Client: The target is a YcfA family protein from the Microgenomates group, and the binder is an antibody Fv with two chains, VH and VL.
Target sequence: MGKLSNIRTANAVKAFEEAGFVKISQVGSHIKMRRTTQESKVQTIIIPNHKTLKEGTLRNGILRPIFMTTKEFIDLLER
Starting binder sequences: VH: QVQLQQPGSELVRPGASVKLSCKASGYTFKNRRIHWVKQRPGQGLEWIGNIVAIVLQTNYNEKFKRKATLTVDTSSNTAYMELSSLTSEDSAVYFCTVKKYAYWGQGTSVTVSS VL: DVVMTQTPLSLPVSLGDQASISCRSSQSPLDSNGYDDRHWYLQKPGQSPKLLIYKLSNLDSGVPDRFSGSGSGTDFTLKISRVEAEDLGVYFCSQYNTYSMTFGGGTKLEIK

Here is the predicted structure of the unmutated complex.
């Protein structure tokens, strides 16, 4: 069981907002968020609009493409 | 162990500027918003603004837009706040805080004196 | 803009008393995802604020269980079941919005 299991989608969206992502659309079953880093890299993530996120989707579909480690993401969730 | 290190005090003259530092450790600096808060003696807390380093996004309390400038140096994990055109009303303790106000620096006491 | 109205400004007590401190937010605390970012802090003289309660009712690590938080609508309350000497100081409520935060004016908990 990984640290990324049973993450509520609302908590993930707030974590990404903390890291400078902004919601740009919500179409159907997906939430699209985007940020532009200091290095002018545009990063876009697509978050399934379910109550919880599947670990594989979060790790491989969202975090890996933006080069965010599990540790960095968990840090954004922690108070 | 999140830590925010601030210098203890700054003595400055009216009309000058001061740049306050907040050196962070124990978390991923670039990804978290760092906030600055003012407290005059015997008074409440006033939010000044925040910055998140990875996008250089700043948000300011309108009251402080012409007083404070927030910057970061990601290579040293340090946030800065510059206060300009200092008056006696700027004499206060200035805190940095991170992780939605769970962790606070010890504050820098700024004294504006002729 | 969010305005936080905190009462009372001063709360004199005897040790062992119950204490209750209230805050009211001028705007709904819930974001579009139902997320509640209202918090309580204690500040002792010469110290920085220390988080006590986050997200309305969750005690921060190491906070004694004589502290509790609750809320209904835009109102929220911190209670201390039996005040001890280490509980004295100034209490602040807050509401965190994505881009900003607002503090209540503070409540000084002090001995009668």
């Amino acid at each position: 069981m990984g640290k990324l299991s049973n993450i509520r989608t609302a908590n993930a969206v707030k974590a990404f907002e903390e890291a400078g992502f902004v919601k740009i659309s919500q179409v159907g079953s997906h939430i699209k968020m985007r940020r532009t880093t200091q290095e002018s890299k545009v990063q876009t993530i697509i978050i399934p609009n379910h109550k919880t996120l599947k670990e594989g989707t979060l790790r491989n579909g969202i975090l890996r493409p933006i080069f965010m480690t599990t540790k960095e993401f968990i840090d954004l969730l922690e108070r | 162990q999140v830590q925010l290190q601030q210098p203890g005090s700054e003595l400055v003259r009216p009309g000058a500027s001061v740049k306050l530092s907040c050196k962070a450790s124990g978390y991923t600096f670039k990804n978290r918003r760092i906030h600055w808060v003012k407290q005059r003696p015997g008074q409440g807390l006033e939010w000044i603004g925040n910055i998140v380093a990875i996008v250089l996004q700043t948000n300011y309390n309108e009251k402080f837009k012409r007083k404070a400038t927030l910057t970061v140096d990601t290579s040293s994990n340090t946030a800065y706040m510059e206060l300009s055109s200092l008056t006696s009303e700027d004499s206060a303790v200035y805190f940095c805080t991170v992780k939605k106000y769970a962790y606070w620096g010890q504050g820098t006491s700024v004294t504006v004196s002729s | 803009d969010v305005v936080m109205t905190q009462t009372p400004l001063s709360l004199p007590v005897s040790l062992g008393d119950q204490a209750s401190i209230s805050c009211r937010s001028s705007q709904s605390p819930l974001d579009s995802n139902g997320y509640d970012d209202r918090h309580w802090y204690l500040q002792k003289p010469g110290q920085s604020p220390k988080l006590l309660i986050y997200k309305l009712s969750n005690l921060d690590s190491g906070v004694p269980d004589r502290f509790s938080g609750s809320g209904s609508g835009t109102d929220f309350t911190l209670k201390i079941s039996r005040v001890e000497a280490e509980d004295l100081g100034v209490y602040f409520c807050s509401q965190y919005n994505t881009y900003s935060m607002t503090f209540g004016g503070g409540t000084k908990l002090e001995i009668k």
Where on the target does the binder sit, and what does it use there?

Consultant: It sits on a mixed, strongly charged surface. The target offers acidic residues E17, E18, E72, D75 and E78, basic K14, R35 and R79, and a strand edge around T36, T37 and Q38. Binder positions are counted straight along each chain. In VH, R32 and R33 face E17 and E18, K99 pairs with D75 and E78, and the CDR-H2 residues A53 to L56 run along R35 to Q38. In VL, D31 pairs with K14 and Y96 hydrogen-bonds to E18. Everything here, poses and verdicts on binding alike, comes from computed models of the complex and how well their interfaces score, not from the bench.

Client: The first round is VL S32D, in CDR-L1. Keep or toss, binding-wise?

Consultant: Either. Predicted binding is unaffected, so the starting design remains the parent. S32 only grazes the target's K23, and D32 makes no lasting contact at all. An acid could in principle attract a lysine, but the model shows no such pairing. With so little contact before or after, a flat result is unsurprising.

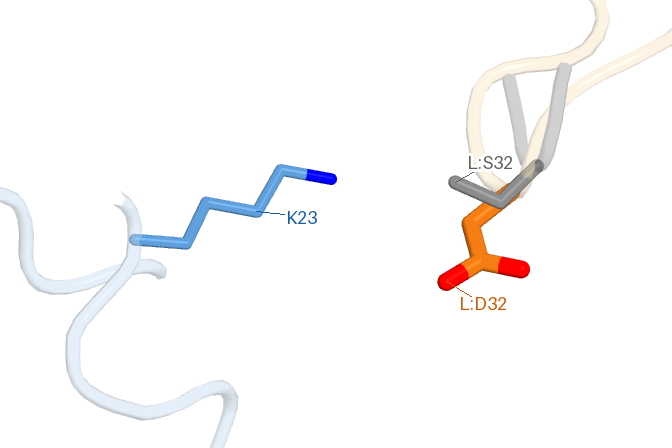
Close-up of VL S32D with target residue K23; the old side chain is gray, the new one orange and the target's residue blue. These views use one predicted model apiece and draw its polar contacts as dashes; the description keeps to bonds found in a majority of the models.

Client: Quick question: does VL Y96R, in CDR-L3, make the binder bind the target better?

Consultant: No, predicted binding stays about the same, and the parent is unchanged. Y96 hydrogen-bonds to the target's E18; R96 forms a salt bridge with E78 instead. Elsewhere, VH K99 gives up its own salt bridge with E78. The new charge pair probably replaces existing contacts more than it adds to them.

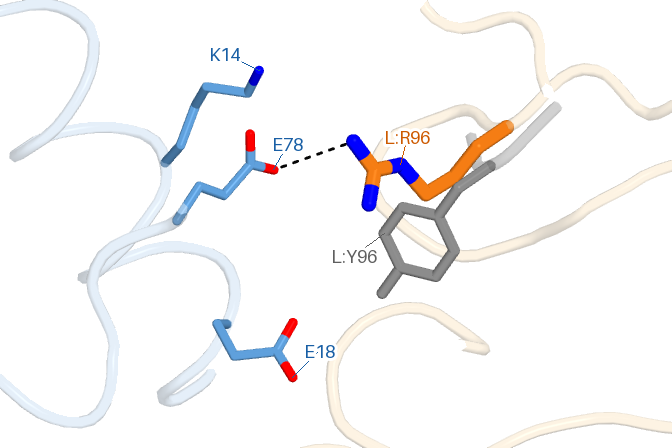
Close-up of VL Y96R with target residues K14, E18 and E78.

Client: Next is a double replacement: VH L56F in CDR-H2 + VL D31S in CDR-L1. Which direction does the affinity for the target move?

Consultant: Nowhere, by prediction; the parent holds. F56 rests against the target's Q38 just as L56 does. S31 loses D31's salt bridge with K14, since serine carries no charge, and VH K99 also lets go of E78. VH V55 gains packing on G20 and VH K100 on E18, which may offset those losses. The pair is judged together, so neither half has a verdict of its own.

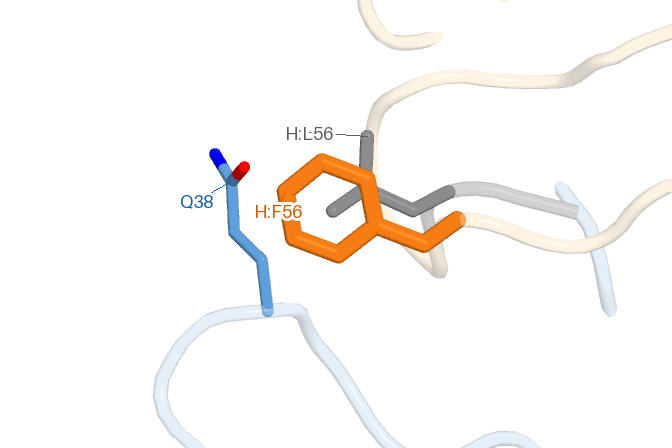
Close-up of VH L56F with target residue Q38.

Client: Then VH K99R in CDR-H3 + VL Y35E in CDR-L1. Keep or toss?

Consultant: Either; the prediction is level and the parent stays. K99 bridges both D75 and E78 on the target, while R99 keeps only E78. Y35 packs on K14, whereas E35 has just fleeting contact with N11 and K14. VH K100 also loses its packing on R79. Contacts are lost without a predicted penalty, and the contact list doesn't say why.

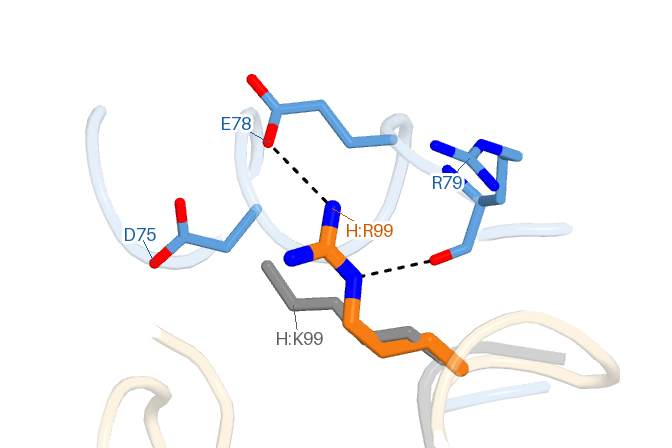
Close-up of VH K99R with target residues D75, E78 and R79.

Client: Does VL N33A, in CDR-L1, improve binding?

Consultant: No, it is predicted to bind about as well as the parent, which stays in place. N33 lies against the target's A10, and A33 does the same with a smaller, nonpolar side chain. VH R32 also picks up a salt bridge with D75. The preserved contact with A10 probably accounts for the small effect.

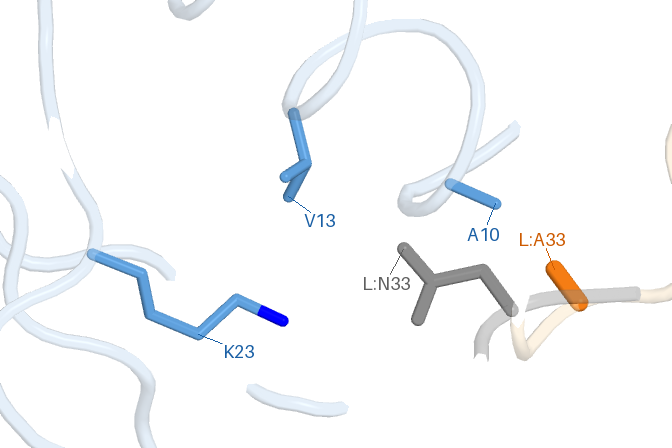
Close-up of VL N33A with target residues A10, V13 and K23.

Client: Now VH N31F in CDR-H1 + VH L56G in CDR-H2. Which way does affinity go?

Consultant: It stays put in the prediction, and so does the parent. N31 has only light contact with the target, while F31 packs on A19, M68, E72 and L76. On the other side, L56 packs on Q38 and G56, having no side chain, hardly meets it. The gain at 31 may be balanced by the loss at 56, but the pair can't show that.

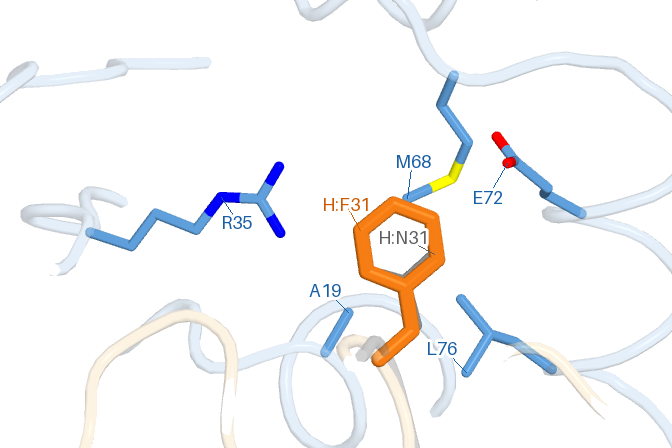
Close-up of VH N31F with target residues A19, R35, M68, E72 and L76.

Client: VH K30R, also in CDR-H1: keep or toss?

Consultant: Keep; predicted binding improves, and the design with R30 becomes the parent. K30 has no lasting contact with the target. R30 makes a salt bridge with E72 and its side chain hydrogen-bonds to the backbone of F67. Neighboring N31 now hydrogen-bonds to R35 and E72 and packs on M68. Both residues are positive, so the benefit likely comes from arginine's larger, hydrogen-bonding head group rather than from charge alone.

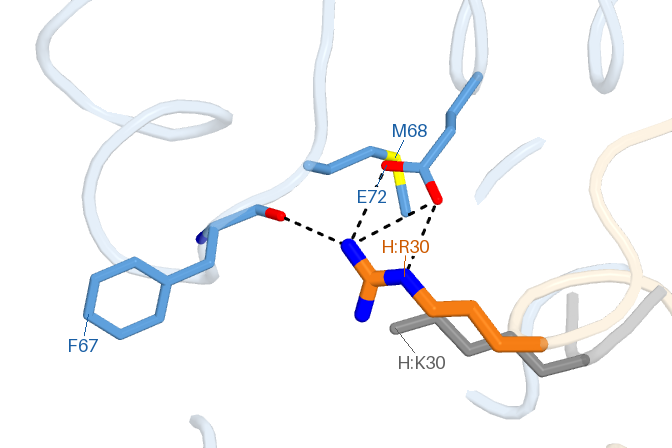
Close-up of VH K30R with target residues F67, M68 and E72.

Client: With R30 in place, does VH R33V in CDR-H1 bind better?

Consultant: No, it is predicted to bind worse, so R33 stays in the parent. The R33 side chain hydrogen-bonds to the backbone of E17; V33 merely brushes E18. VH R32 also loses its hydrogen bond to the backbone of D75. Valine is uncharged and can't hydrogen-bond through its side chain, which probably makes it a poor match for this acidic stretch.

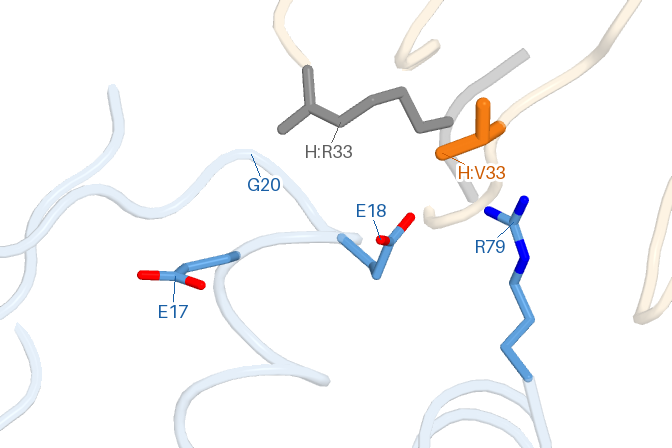
Close-up of VH R33V with target residues E17, E18, G20 and R79.

Client: VH L56G returns, this time with VL Y96R. Which direction does affinity move?

Consultant: Downward, in the prediction, and the parent keeps L56 and Y96. In this parent L56 packs on T36 and Q38 and shares a backbone-to-backbone hydrogen bond with T36. G56 has only a passing contact with Q38. At VL 96, the hydrogen bond to E18 again gives way to a salt bridge with E78. Y96R alone made little difference on the starting design, but that doesn't settle which half does the harm here.

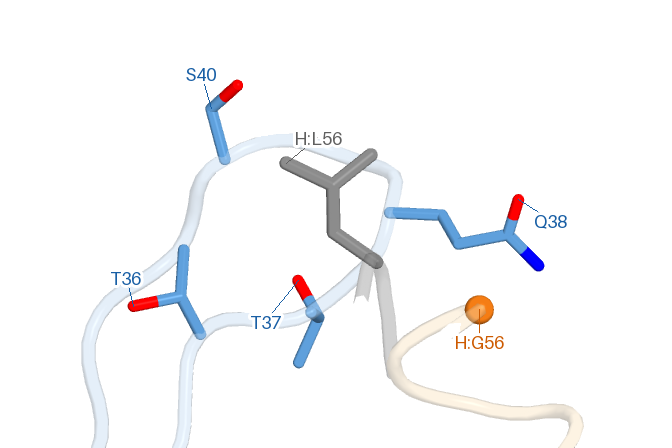
Close-up of VH L56G with target residues T36, T37, Q38 and S40.

Client: VL N33F puts a large aromatic side chain where alanine was tried earlier. Keep or toss?

Consultant: Toss; predicted binding worsens and N33 remains in the parent. N33 packs on V13 and hydrogen-bonds to K23. F33 packs on both A10 and V13 but loses the hydrogen bond. More surface contact doesn't help here, and since small alanine was tolerated on the starting design, phenylalanine's bulk may be the problem.

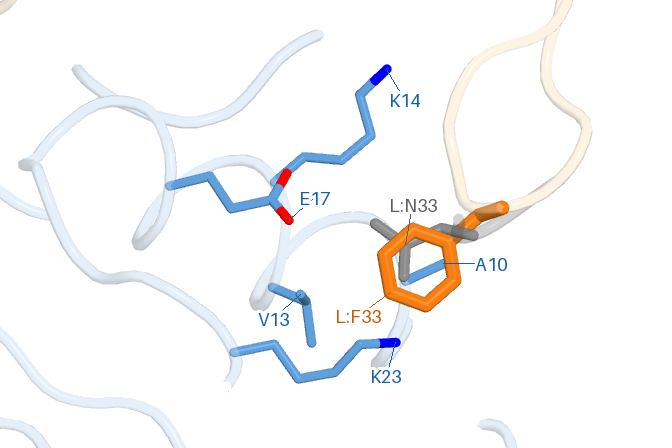
Close-up of VL N33F with target residues A10, V13, K14, E17 and K23.

Client: Two neighbors in CDR-H2 change together: VH V55T + L56G. Does the binder improve?

Consultant: Yes, predicted binding goes up, and the parent now carries R30, T55 and G56. V55 packs on R35, and its backbone hydrogen-bonds to Q38. T55 loses that bond but packs on both R35 and T36. G56 gives up L56's packing and its backbone bond with T36. VH R33 gains a side-chain hydrogen bond to the backbone of E18. The contacts at 55 and 56 don't clearly explain the gain, and the two replacements aren't separated.

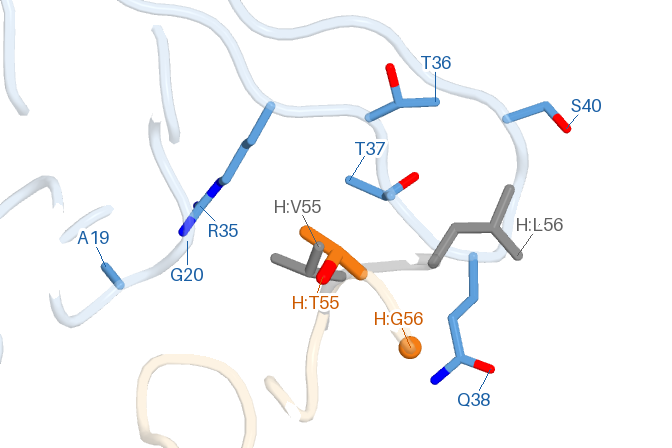
Close-up of VH V55T and L56G with target residues A19, G20, R35, T36, T37, Q38 and S40.

Client: VH F29M, in CDR-H1, swaps one nonpolar side chain for another. Which direction does affinity move?

Consultant: Upward, by prediction, and M29 joins the parent. Neither F29 nor M29 makes lasting contact with the target, so any benefit must be indirect. Nearby, Y27 gains a hydrogen bond to D75 and packs on it, and R33 gains a salt bridge with E18. Some packing is lost, including T28 on E72. The smaller, more flexible methionine may let the loop settle differently, though the contacts don't prove it.

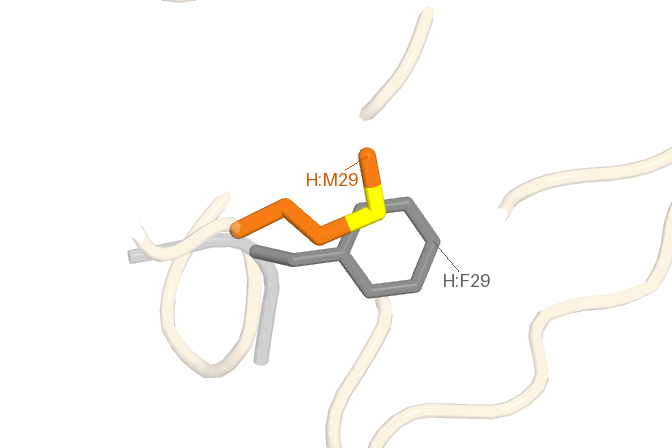
Close-up of VH F29M, with no target residue close enough to be drawn.

Client: VH N31Q lengthens the side chain but keeps its amide. Keep or toss?

Consultant: Either; predicted binding is unchanged and N31 stays in the parent. N31 hydrogen-bonds to R35 and E72 and packs on M68. Q31 does all of that and also packs on E72. The shared amide probably explains the similar result.

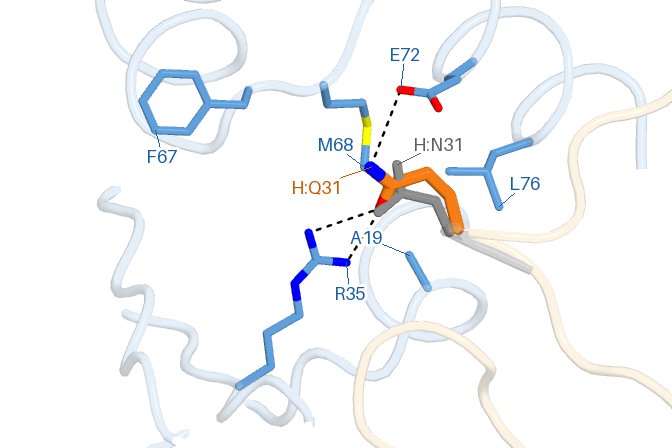
Close-up of VH N31Q with target residues A19, R35, F67, M68, E72 and L76.

Client: Does VL Y54F, a framework replacement that removes only a hydroxyl, help?

Consultant: No, binding is predicted to stay about the same, and the parent keeps Y54. Both Y54 and F54 pack on the target's R79. The aromatic ring seems to supply the contact, with the hydroxyl adding little.

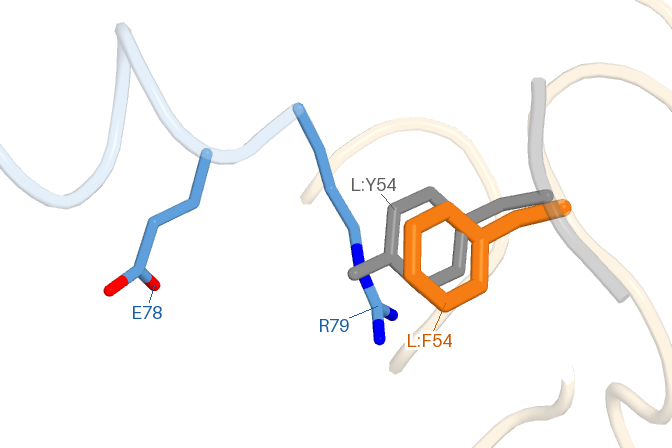
Close-up of VL Y54F with target residues E78 and R79.

Client: VH G56N restores a side chain at 56, a polar one this time. Where does affinity go?

Consultant: Downward, in the prediction, so G56 stays. G56 scarcely meets Q38, whereas N56 hydrogen-bonds to it. Yet Y27 loses its hydrogen bond and packing with D75, and R32 loses its salt bridge there. The new bond probably doesn't make up for the lost grip on D75.

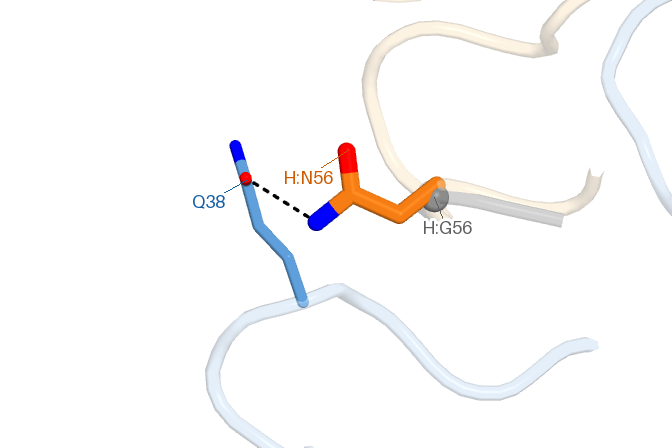
Close-up of VH G56N with target residue Q38.

Client: So which design comes out on top?

Consultant: The parent carrying VH F29M, K30R, V55T and L56G, with VL unchanged. It is predicted to be far better than the starting design, with a confidently modelled interface, though real binding remains unknown.
Best design sequences: VH: QVQLQQPGSELVRPGASVKLSCKASGYTMRNRRIHWVKQRPGQGLEWIGNIVAITGQTNYNEKFKRKATLTVDTSSNTAYMELSSLTSEDSAVYFCTVKKYAYWGQGTSVTVSS VL: DVVMTQTPLSLPVSLGDQASISCRSSQSPLDSNGYDDRHWYLQKPGQSPKLLIYKLSNLDSGVPDRFSGSGSGTDFTLKISRVEAEDLGVYFCSQYNTYSMTFGGGTKLEIK

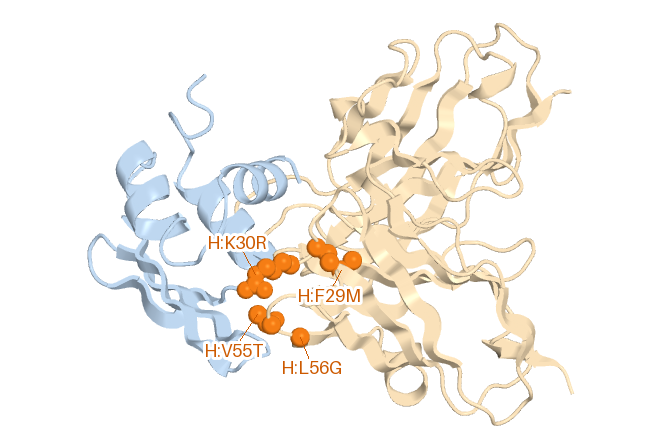
The whole final complex, with the target pale blue, the binder pale orange and the side chains that differ from the start shown as orange spheres.

Client: What does this target want from a binder?

Consultant: Above all, the predictions favor positive, hydrogen-bonding side chains in CDR-H1 facing the acidic patch. Arginine at VH 30 beats lysine, and arginine at VH 33 beats valine. R32 and K99 also pair with acids in the final model, but R32 is never replaced, and K99R is tried only alongside another change, with no net effect. At VH 31, an amide that reaches R35 and E72 works well, whether asparagine or glutamine.

Along the strand edge, the predictions favor threonine at VH 55 together with glycine at 56. That is a lesson about the pair: glycine at 56 also appears in a level pair and a losing one. With T55 present, asparagine at 56 is worse than glycine. VH 29 prefers methionine to phenylalanine without touching the target, so a loop's supporting residues matter too.

VL offers more freedom. An aromatic ring at 54 suits R79, with or without a hydroxyl. At 33, small or modest side chains are the safer choice, and phenylalanine is best avoided. Tyrosine at 96 is a sound default, since arginine brings no gain alone and sits in a losing pair. D31 pairs with K14 in the final model, but losing that charge costs nothing overall in the one pair that tests it.

The broader caution is that an added contact is not automatically a gain. F33 and N56 both add one and are still predicted to bind worse, so a replacement has to be weighed by what it does to the whole interface.